# Remodelling an antibody interface on an ArsR-type helix-turn-helix domain

The target was an HTH ArsR-type domain-containing protein from Methanomicrobia, possibly one domain of it, and the binder was an antibody Fv.

Target: MPDAEKRTNAILRILEDQHPHSVSEIASRVNISEEKVELFLRFLAKYGFVTYDEDKKTATIRADSFSLKETSL

Starting design: VH: QVQLVQSGAEVKKPGSSVKVSCKASGYISDDDLTHWVRQAPGQGLEWMGWIFEEFALRQYNEKFKGRVTITADKSTSTAYMELSSLRSEDTAVYYCARGNGYFEYWGQGTTVTVSS VL: DIQMTQSPSSLSASVGDRVTITCKASQNINNRLAWYQQKPGKAPKSLISSASTLQSGVPSRFSGSGSGTDFTLTISSLQPEDFATYFCQQHLRPPMTFGQGTKVEIK

In silico complex, binder last:
């Protein structure tokens, strides 16, 4: 659905500045549950697209993983 | 328990397309991640791509990127794989699969035969 | 892409034998390796994930070892129902790739 793609693009756009972003911040900005945001970020971390800090609940996109934007969407 | 039921066997001509369905039953989940894997007769397994359904995030094996489209319909808990411009070497069993980083659940497979 | 190479491509063994199948990755995949068993006409069945984690319902005679690039599936005492083809698969990152398979035939 277009809504799912819009949410994914919005999350990726937040991460593009390569600064740490928390689960709670992203969930608020994209208007989805923290559970769904954490699920997505853990998926991205599992496959090396982000670094996820379990203690701070923050994710930082890895510079070498920006190709995800060009190929997945 | 997750159960994956795929659509029936198909016989296709070169140059045509095939669309295989994979219906998940026994659960409703926001964390759907569906893979497609094929196996030519007497050959090994080949990953075609995935969809992370909740986020519509797709990734394809480059060998198929120009020819494969993976989609999902949340309302029916069904994922689809469409392969276009079929060739005889596309004759294979096509599996959908789901799992936690590896393929824990597999559909029964869909045989696609491409012959002139 | 990460290439997976299995050896041997086939083997014959007797019931009770210790069987070892190896799998080599072209790059370091840490412990992100799975093993599958496939019988003719059936979908693959997961045996082992993360190199050594035995899946639920899999007999304890199956074990996996290794890390980095070199991995081993061992069947400690081969049984008649173990006649199958075995595949390794890296699950570190896409594209997910499989070894070419090892066919185990029971004498």
């Amino acid at each position: 659905m277009p809504d799912a793609e819009k949410r994914t693009n919005a999350i990726l756009r937040i991460l593009e500045d390569q600064h740490p972003h928390s689960v709670s911040e992203i969930a608020s900005r994209v208007n989805i549950s923290e559970e769904k945001v954490e699920l997505f970020l853990r998926f991205l971390a599992k496959y090396g697209f982000v670094t996820y800090d379990e203690d701070k609940k923050t994710a930082t996109i890895r510079a070498d993983s920006f190709s995800l934007k060009e190929t997945s969407l | 328990q997750v159960q994956l039921v795929q659509s029936g066997a198909e016989v296709k001509k070169p140059g045509s397309s095939v669309k295989v369905s994979c219906k998940a039953s026994g659960y409703i989940s926001d964390d759907d991640l569906t893979h497609w894997v094929r196996q030519a007769p007497g050959q090994g397994l080949e990953w075609m791509g995935w969809i992370f359904e909740e986020f519509a995030l797709r990734q394809y094996n480059e060998k198929f990127k120009g020819r494969v489209t993976i989609t999902a319909d949340k309302s029916t808990s069904t994922a689809y794989m469409e392969l276009s411009s079929l060739r005889s070497e596309d004759t294979a069993v096509y599996y959908c699969a789901r799992g936690n980083g590896y393929f824990e659940y597999w559909g029964q497979g869909t045989t696609v035969t491409v012959s002139s | 892409d990460i290439q997976m190479t299995q050896s041997p491509s086939s083997l014959s063994a007797s019931v009770g034998d210790r069987v070892t199948i190896t799998c080599k990755a072209s790059q370091n995949i840490n412990n992100r390796l799975a093993w599958y068993q496939q019988k003719p006409g059936k979908a693959p069945k997961s045996l082992i994930s993360s190199a050594s984690t035995l899946q639920s319902g899999v007999p304890s005679r199956f074990s996996g070892s290794g890390s980095g690039t070199d991995f081993t599936l061992t069947i400690s005492s081969l049984q008649p129902e173990d006649f199958a083809t075995y595949f390794c698969q890296q699950h570190l990152r896409p594209p997910m790739t499989f070894g070419q398979g090892t066919k185990v035939e029971i004498k």

All structures and binding outcomes here were computed, and none was measured. Numbering is sequential along each chain. Binder residues carry VH or VL, and the others belong to the target.

The starting design sat against a largely hydrophobic, helical face. VH F52, VH F55 and VH L57 of CDR-H2 together covered L39, F40 and F43, while VH W50, VL P94 and VL M96 met Y47. At the edges, VH E54 formed a salt bridge with K36, and VH R58 another with E5. Each step modified the template, meaning the best design so far.

## 1. VH L33→F + A56→P

VH L33, in CDR-H1, rested on F43, and VH A56, in CDR-H2, grazed A4, E5 and S72. The variant's predicted association with the target was disfavored relative to the template, and no reliable pose emerged. The ring may have crowded F43, or proline may have strained the loop.

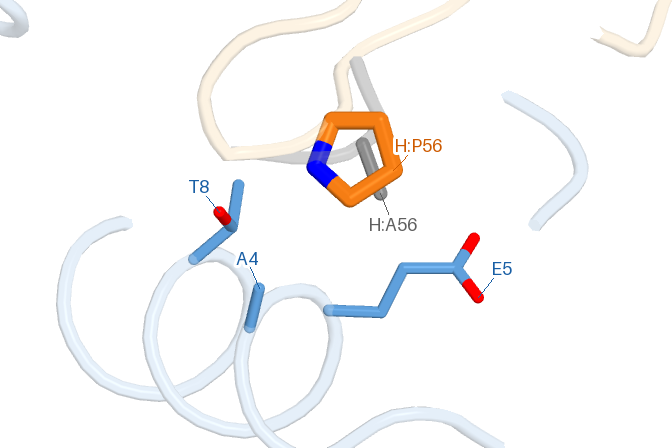
VH A56→P beside A4, E5 and T8, with the old side chain gray, the new one orange and target residues blue. Here and below, any dashes link polar atoms that lie close in one sampled model; the text follows the consensus of the predictions, so the two can differ.

## 2. VH F55→L

VH F55 lay against K36 and F40 and made a backbone hydrogen bond to T8. The substitution was predicted to be strongly unfavorable for binding. The complex could not be modelled with confidence, but leucine probably could not replace the ring's broad, flat surface.

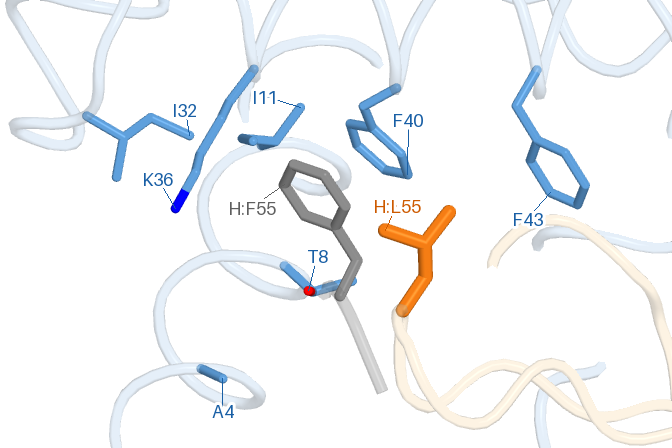
VH F55→L among T8, K36 and F40.

## 3. VH D30→L + F52→W

VH D30, in CDR-H1, only brushed L39, whereas VH F52 contacted L39, F40 and F43. This variant was expected to surpass the template by a wide margin, and it became the new template. Both positions kept their partners, and VH Q59 gained contact with F49. The larger indole plausibly covered the hydrophobic patch better, although removing the aspartate's charge may also have helped.

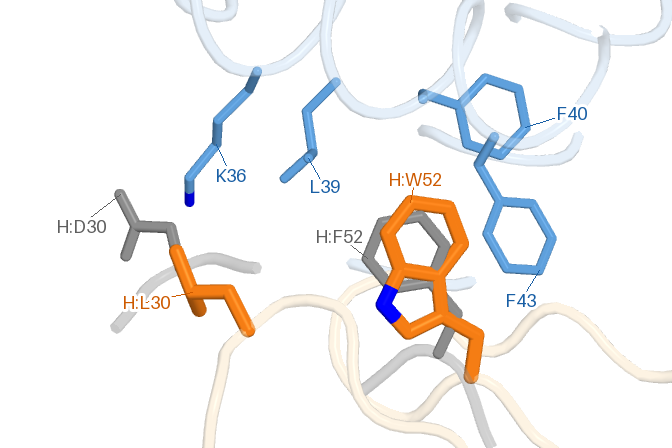
VH F52→W and D30→L near L39, F40 and F43.

## 4. VH A56→Y

VH A56 now sat against A4 and E5. For binding, tyrosine was predicted to be beneficial, and it was carried forward. It kept both contacts and reached P2, while VH F55 picked up L39. The ring probably buried N-terminal surface that a methyl group could not reach.

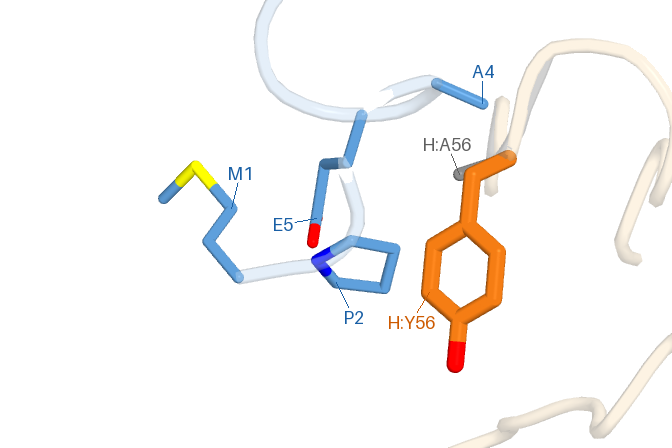
VH A56→Y beside P2, A4 and E5.

## 5. VH F55→W + N100→R

VH F55 touched T8, K36, L39 and F40, and VH N100, in CDR-H3, hydrogen-bonded to K46 and Y47. Here the pair lowered predicted binding and was dropped. Tryptophan reached I11 and I32 but left L39. Arginine kept only a backbone bond to Y47, and VH G101 lost its own bond to that residue. A positive charge near K46 may have hurt, as may the bulkier ring.

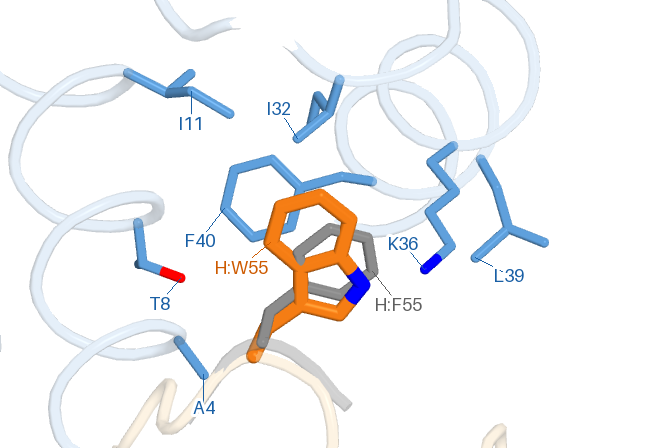
VH F55→W among T8, I11, I32, K36, L39 and F40.

## 6. VL L92→V

VL L92, in CDR-L3, made only glancing contact with K46 and Y47. The variant's modelled association was on par with the template, which stayed. Valine was equally peripheral, which probably explains the tolerance. VL R32 gained a hydrogen bond to the K46 backbone and VL P94 reached F49, without evident benefit.

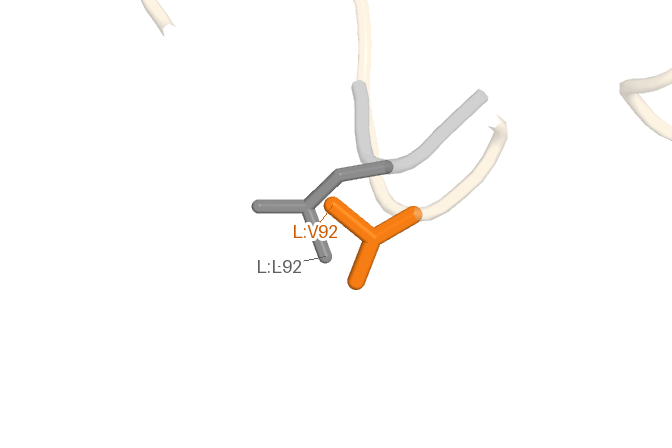
VL L92→V, with no target residue close enough to be drawn.

## 7. VH L33→F + F55→W

VH L33 contacted F43, and VH F55 still spanned T8, K36, L39 and F40. The combination was predicted to be highly unfavorable for binding. VH F33 remained on F43, while VH W55 added R7, I11 and I32 and again lost L39. The extra contacts may have reflected crowding, though neither enlargement was tested alone.

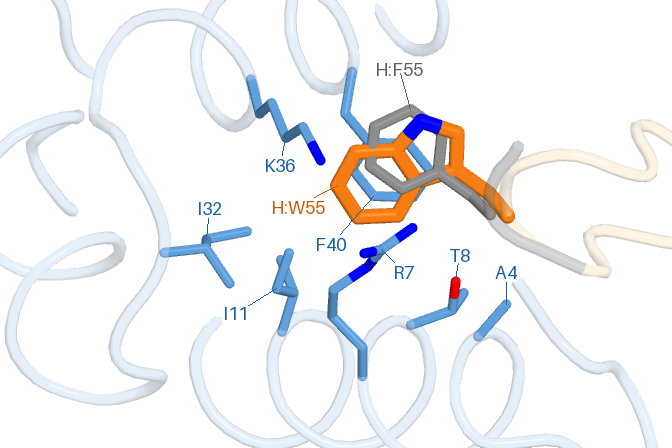
VH F55→W near R7, T8, I11, I32, K36 and F40.

## 8. VH Q59→H

VH Q59, in CDR-H2, lay against F49, F66 and T71. With histidine, the variant was expected to roughly equal the template in binding, and it was not adopted. The imidazole retained only F49, which VL P94 also picked up. The contacts with F66 and T71 apparently contributed little.

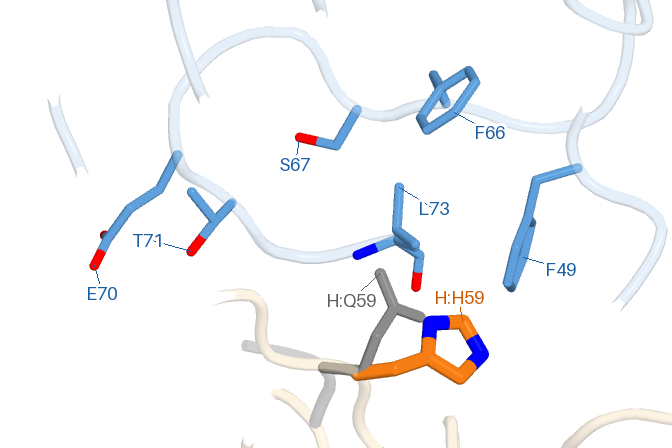
VH Q59→H near F49, F66 and T71.

## 9. VH F55→H + L57→F

VH F55 covered K36, L39 and F40, and VH L57 touched F40, F43 and T71. For binding, the pair was computed to be detrimental. VH F57 spread across T8, F40, F43, L44, F49 and L68. VH H55 held the T8 bond and F40 but gave up K36 and L39, and VH W52 also lost L39. The smaller, polar imidazole was the likelier liability.

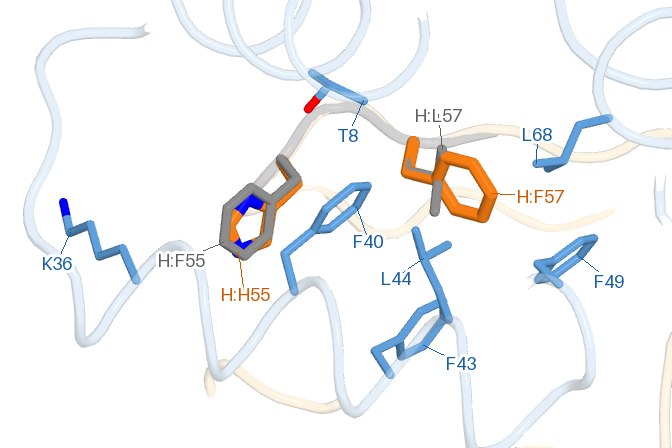
VH L57→F and F55→H among T8, K36, F40, F43, L44, F49 and L68.

## 10. VH W52→F + Y56→G

VH W52 rested on L39, F40 and F43, and VH Y56 on P2, A4 and E5. Here predicted binding fell sharply. Phenylalanine missed F40, and glycine lost P2 and merely skimmed A4, E5 and L73. New contacts from VH L57 to L73 and VH N100 to K46 apparently could not offset the reduced aromatic surface.

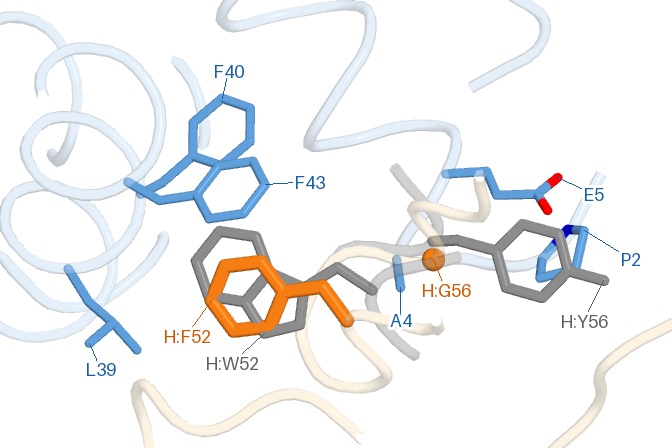
VH W52→F and Y56→G near P2, A4, E5, L39, F40 and F43.

## 11. VH D31→F + W50→I

VH D31, in CDR-H1, by now hardly reached L39, while VH W50 bridged F43 and Y47. The variant's predicted association was strongly disfavored relative to the template. The Fv adopted a different pose, with VH F31 on F40 and F43, and VH I50 on Y47 and F49. Losing the indole, adding a competing ring, or both could have displaced it.

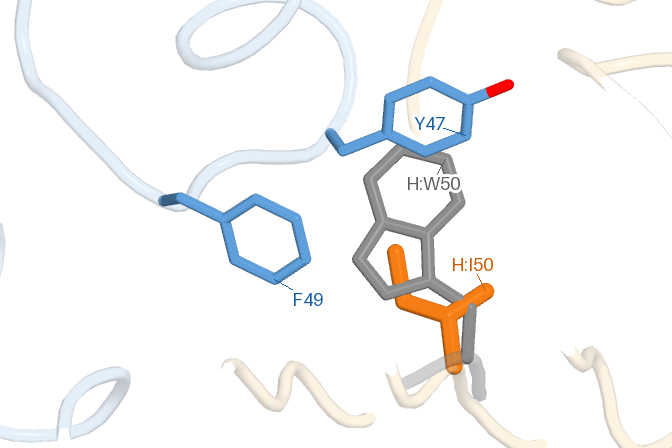
VH W50→I near Y47 and F49, with the old binder laid onto the new pose.

## 12. VH D31→N + VL P94→E

VH D31 grazed L39, and VL P94, in CDR-L3, sat against Y47 and F66. The pair was predicted to be very unfavorable for binding. Asparagine remained marginal, while glutamate left both aromatics and just brushed L73. The pose shifted, separating VH W50 from Y47, breaking the backbone bonds from VH N100 and VH G101 to it, and bringing VH K74 near the like-charged K36. A carboxylate probably suited this aromatic patch poorly.

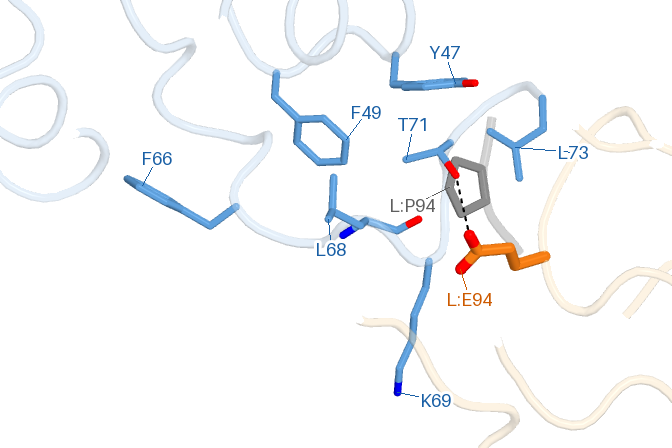
VL P94→E near Y47, F49, F66 and L73.

## 13. VH Y56→G + R58→T

VH Y56 covered P2, A4 and E5, and VH R58 paired with E5. This variant was expected to fall far short of the template in binding. Glycine barely reached A4, and threonine only skimmed T71 and S72. VH F55 lost L39, and VH N100 its backbone bond to Y47. Releasing the target's N-terminal end probably loosened the wider interface.

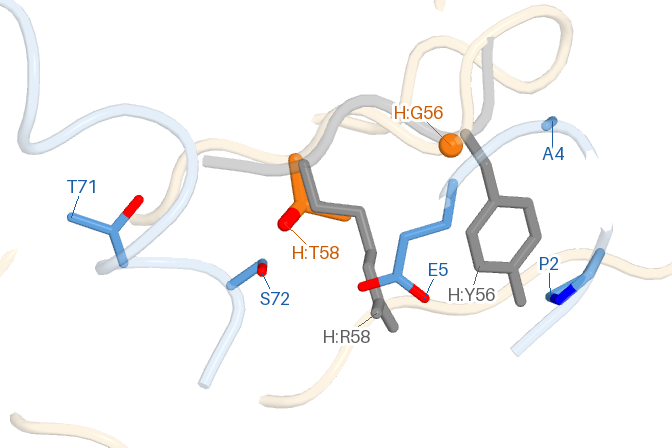
VH R58→T and Y56→G near P2, A4, E5, T71 and S72.

## 14. VH L57→F + N100→D

VH L57 contacted F40, F43 and T71, and VH N100 hydrogen-bonded to K46 and Y47. For binding, the pair was predicted to be beneficial, and it gave the new template. Phenylalanine nestled among T8, L12, F40, F43, L44, F49 and L68. Aspartate formed a salt bridge with K46 while keeping the Y47 bonds, and VH W50 and VL P94 gained F49. Fuller packing and complementary charge could both have contributed. The result also pointed toward the histidine as the problem in step 9.

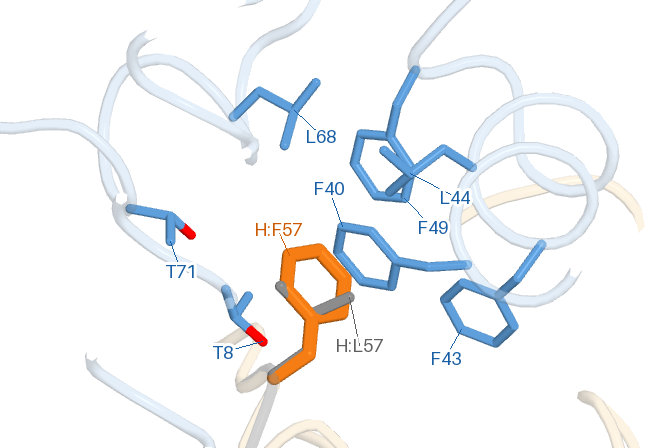
VH L57→F among T8, F40, F43, L44, F49 and L68.

## 15. VH F55→Y

VH F55 still bonded to T8 and lay on K36, L39 and F40. Here tyrosine kept predicted binding about steady, and the template stayed. It gained a hydrogen bond to the K36 backbone but lost L39, and VH D100 lost its backbone bond to Y47. The six-membered ring probably preserved the fit, with gains and losses cancelling.

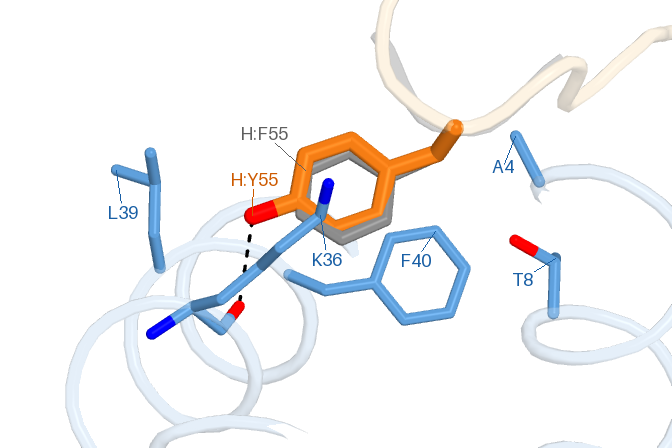
VH F55→Y near T8, K36, L39 and F40.

## 16. VH W50→Q + R58→K

VH W50 spanned F43, Y47 and F49, and VH R58 held its salt bridge with E5. The variant's modelled association was heavily disfavored relative to the template. Glutamine scarcely touched F43, and lysine, despite its charge, left E5 and only grazed T71. VH F57 lost F49, and VH D100 its backbone bond to Y47. Arginine's reach and geometry may have mattered, but the missing indole could equally explain the decline.

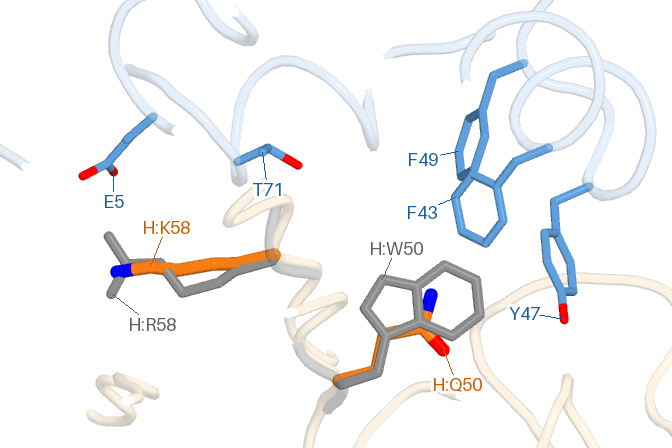
VH W50→Q and R58→K near E5, F43, Y47, F49 and T71.

## The final design and what the target favors

The best design came from step 14 and carried VH D30→L + F52→W + A56→Y + L57→F + N100→D. Its interface was modelled with confidence, and its predicted binding was far better than that of the start.

Final design: VH: QVQLVQSGAEVKKPGSSVKVSCKASGYISLDDLTHWVRQAPGQGLEWMGWIWEEFYFRQYNEKFKGRVTITADKSTSTAYMELSSLRSEDTAVYYCARGDGYFEYWGQGTTVTVSS VL: DIQMTQSPSSLSASVGDRVTITCKASQNINNRLAWYQQKPGKAPKSLISSASTLQSGVPSRFSGSGSGTDFTLTISSLQPEDFATYFCQQHLRPPMTFGQGTKVEIK

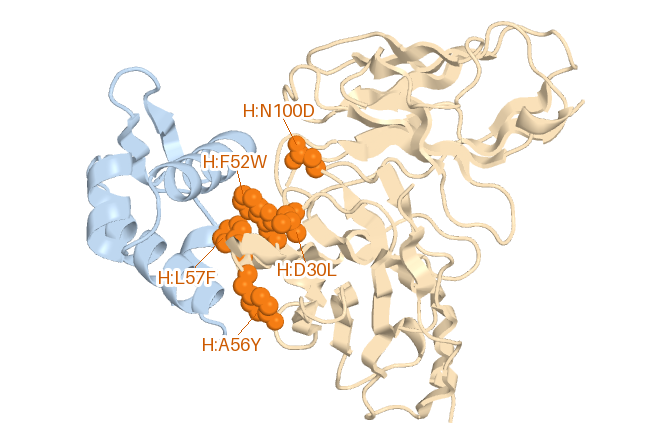
The final complex, with the target pale blue, the binder pale orange and the side chains that differ from the start as orange spheres.

The predictions favored an aromatic CDR-H2 over the hydrophobic face from L39 to F49, with tryptophan at VH 50 and 52 and phenylalanine at VH 57. VH 55 preferred phenylalanine or tyrosine, and tyrosine at VH 56 covered the N-terminal end. Around this core, the favored design paired VH E54 with K36, VH R58 with E5, VH D100 with K46 and framework VH K65 with E70. VL P94 and VL M96 gave Y47 nonpolar partners, while VH 59 and VL 92 tolerated the modest changes tried.

The predictions argued against leucine at VH 55. With less certainty, because the substitutions came in pairs, they also disfavored histidine or tryptophan there, phenylalanine at VH 33, shrinking VH 50 or 52, glycine or proline at VH 56, replacing VH R58, arginine at VH 100 and glutamate at VL 94.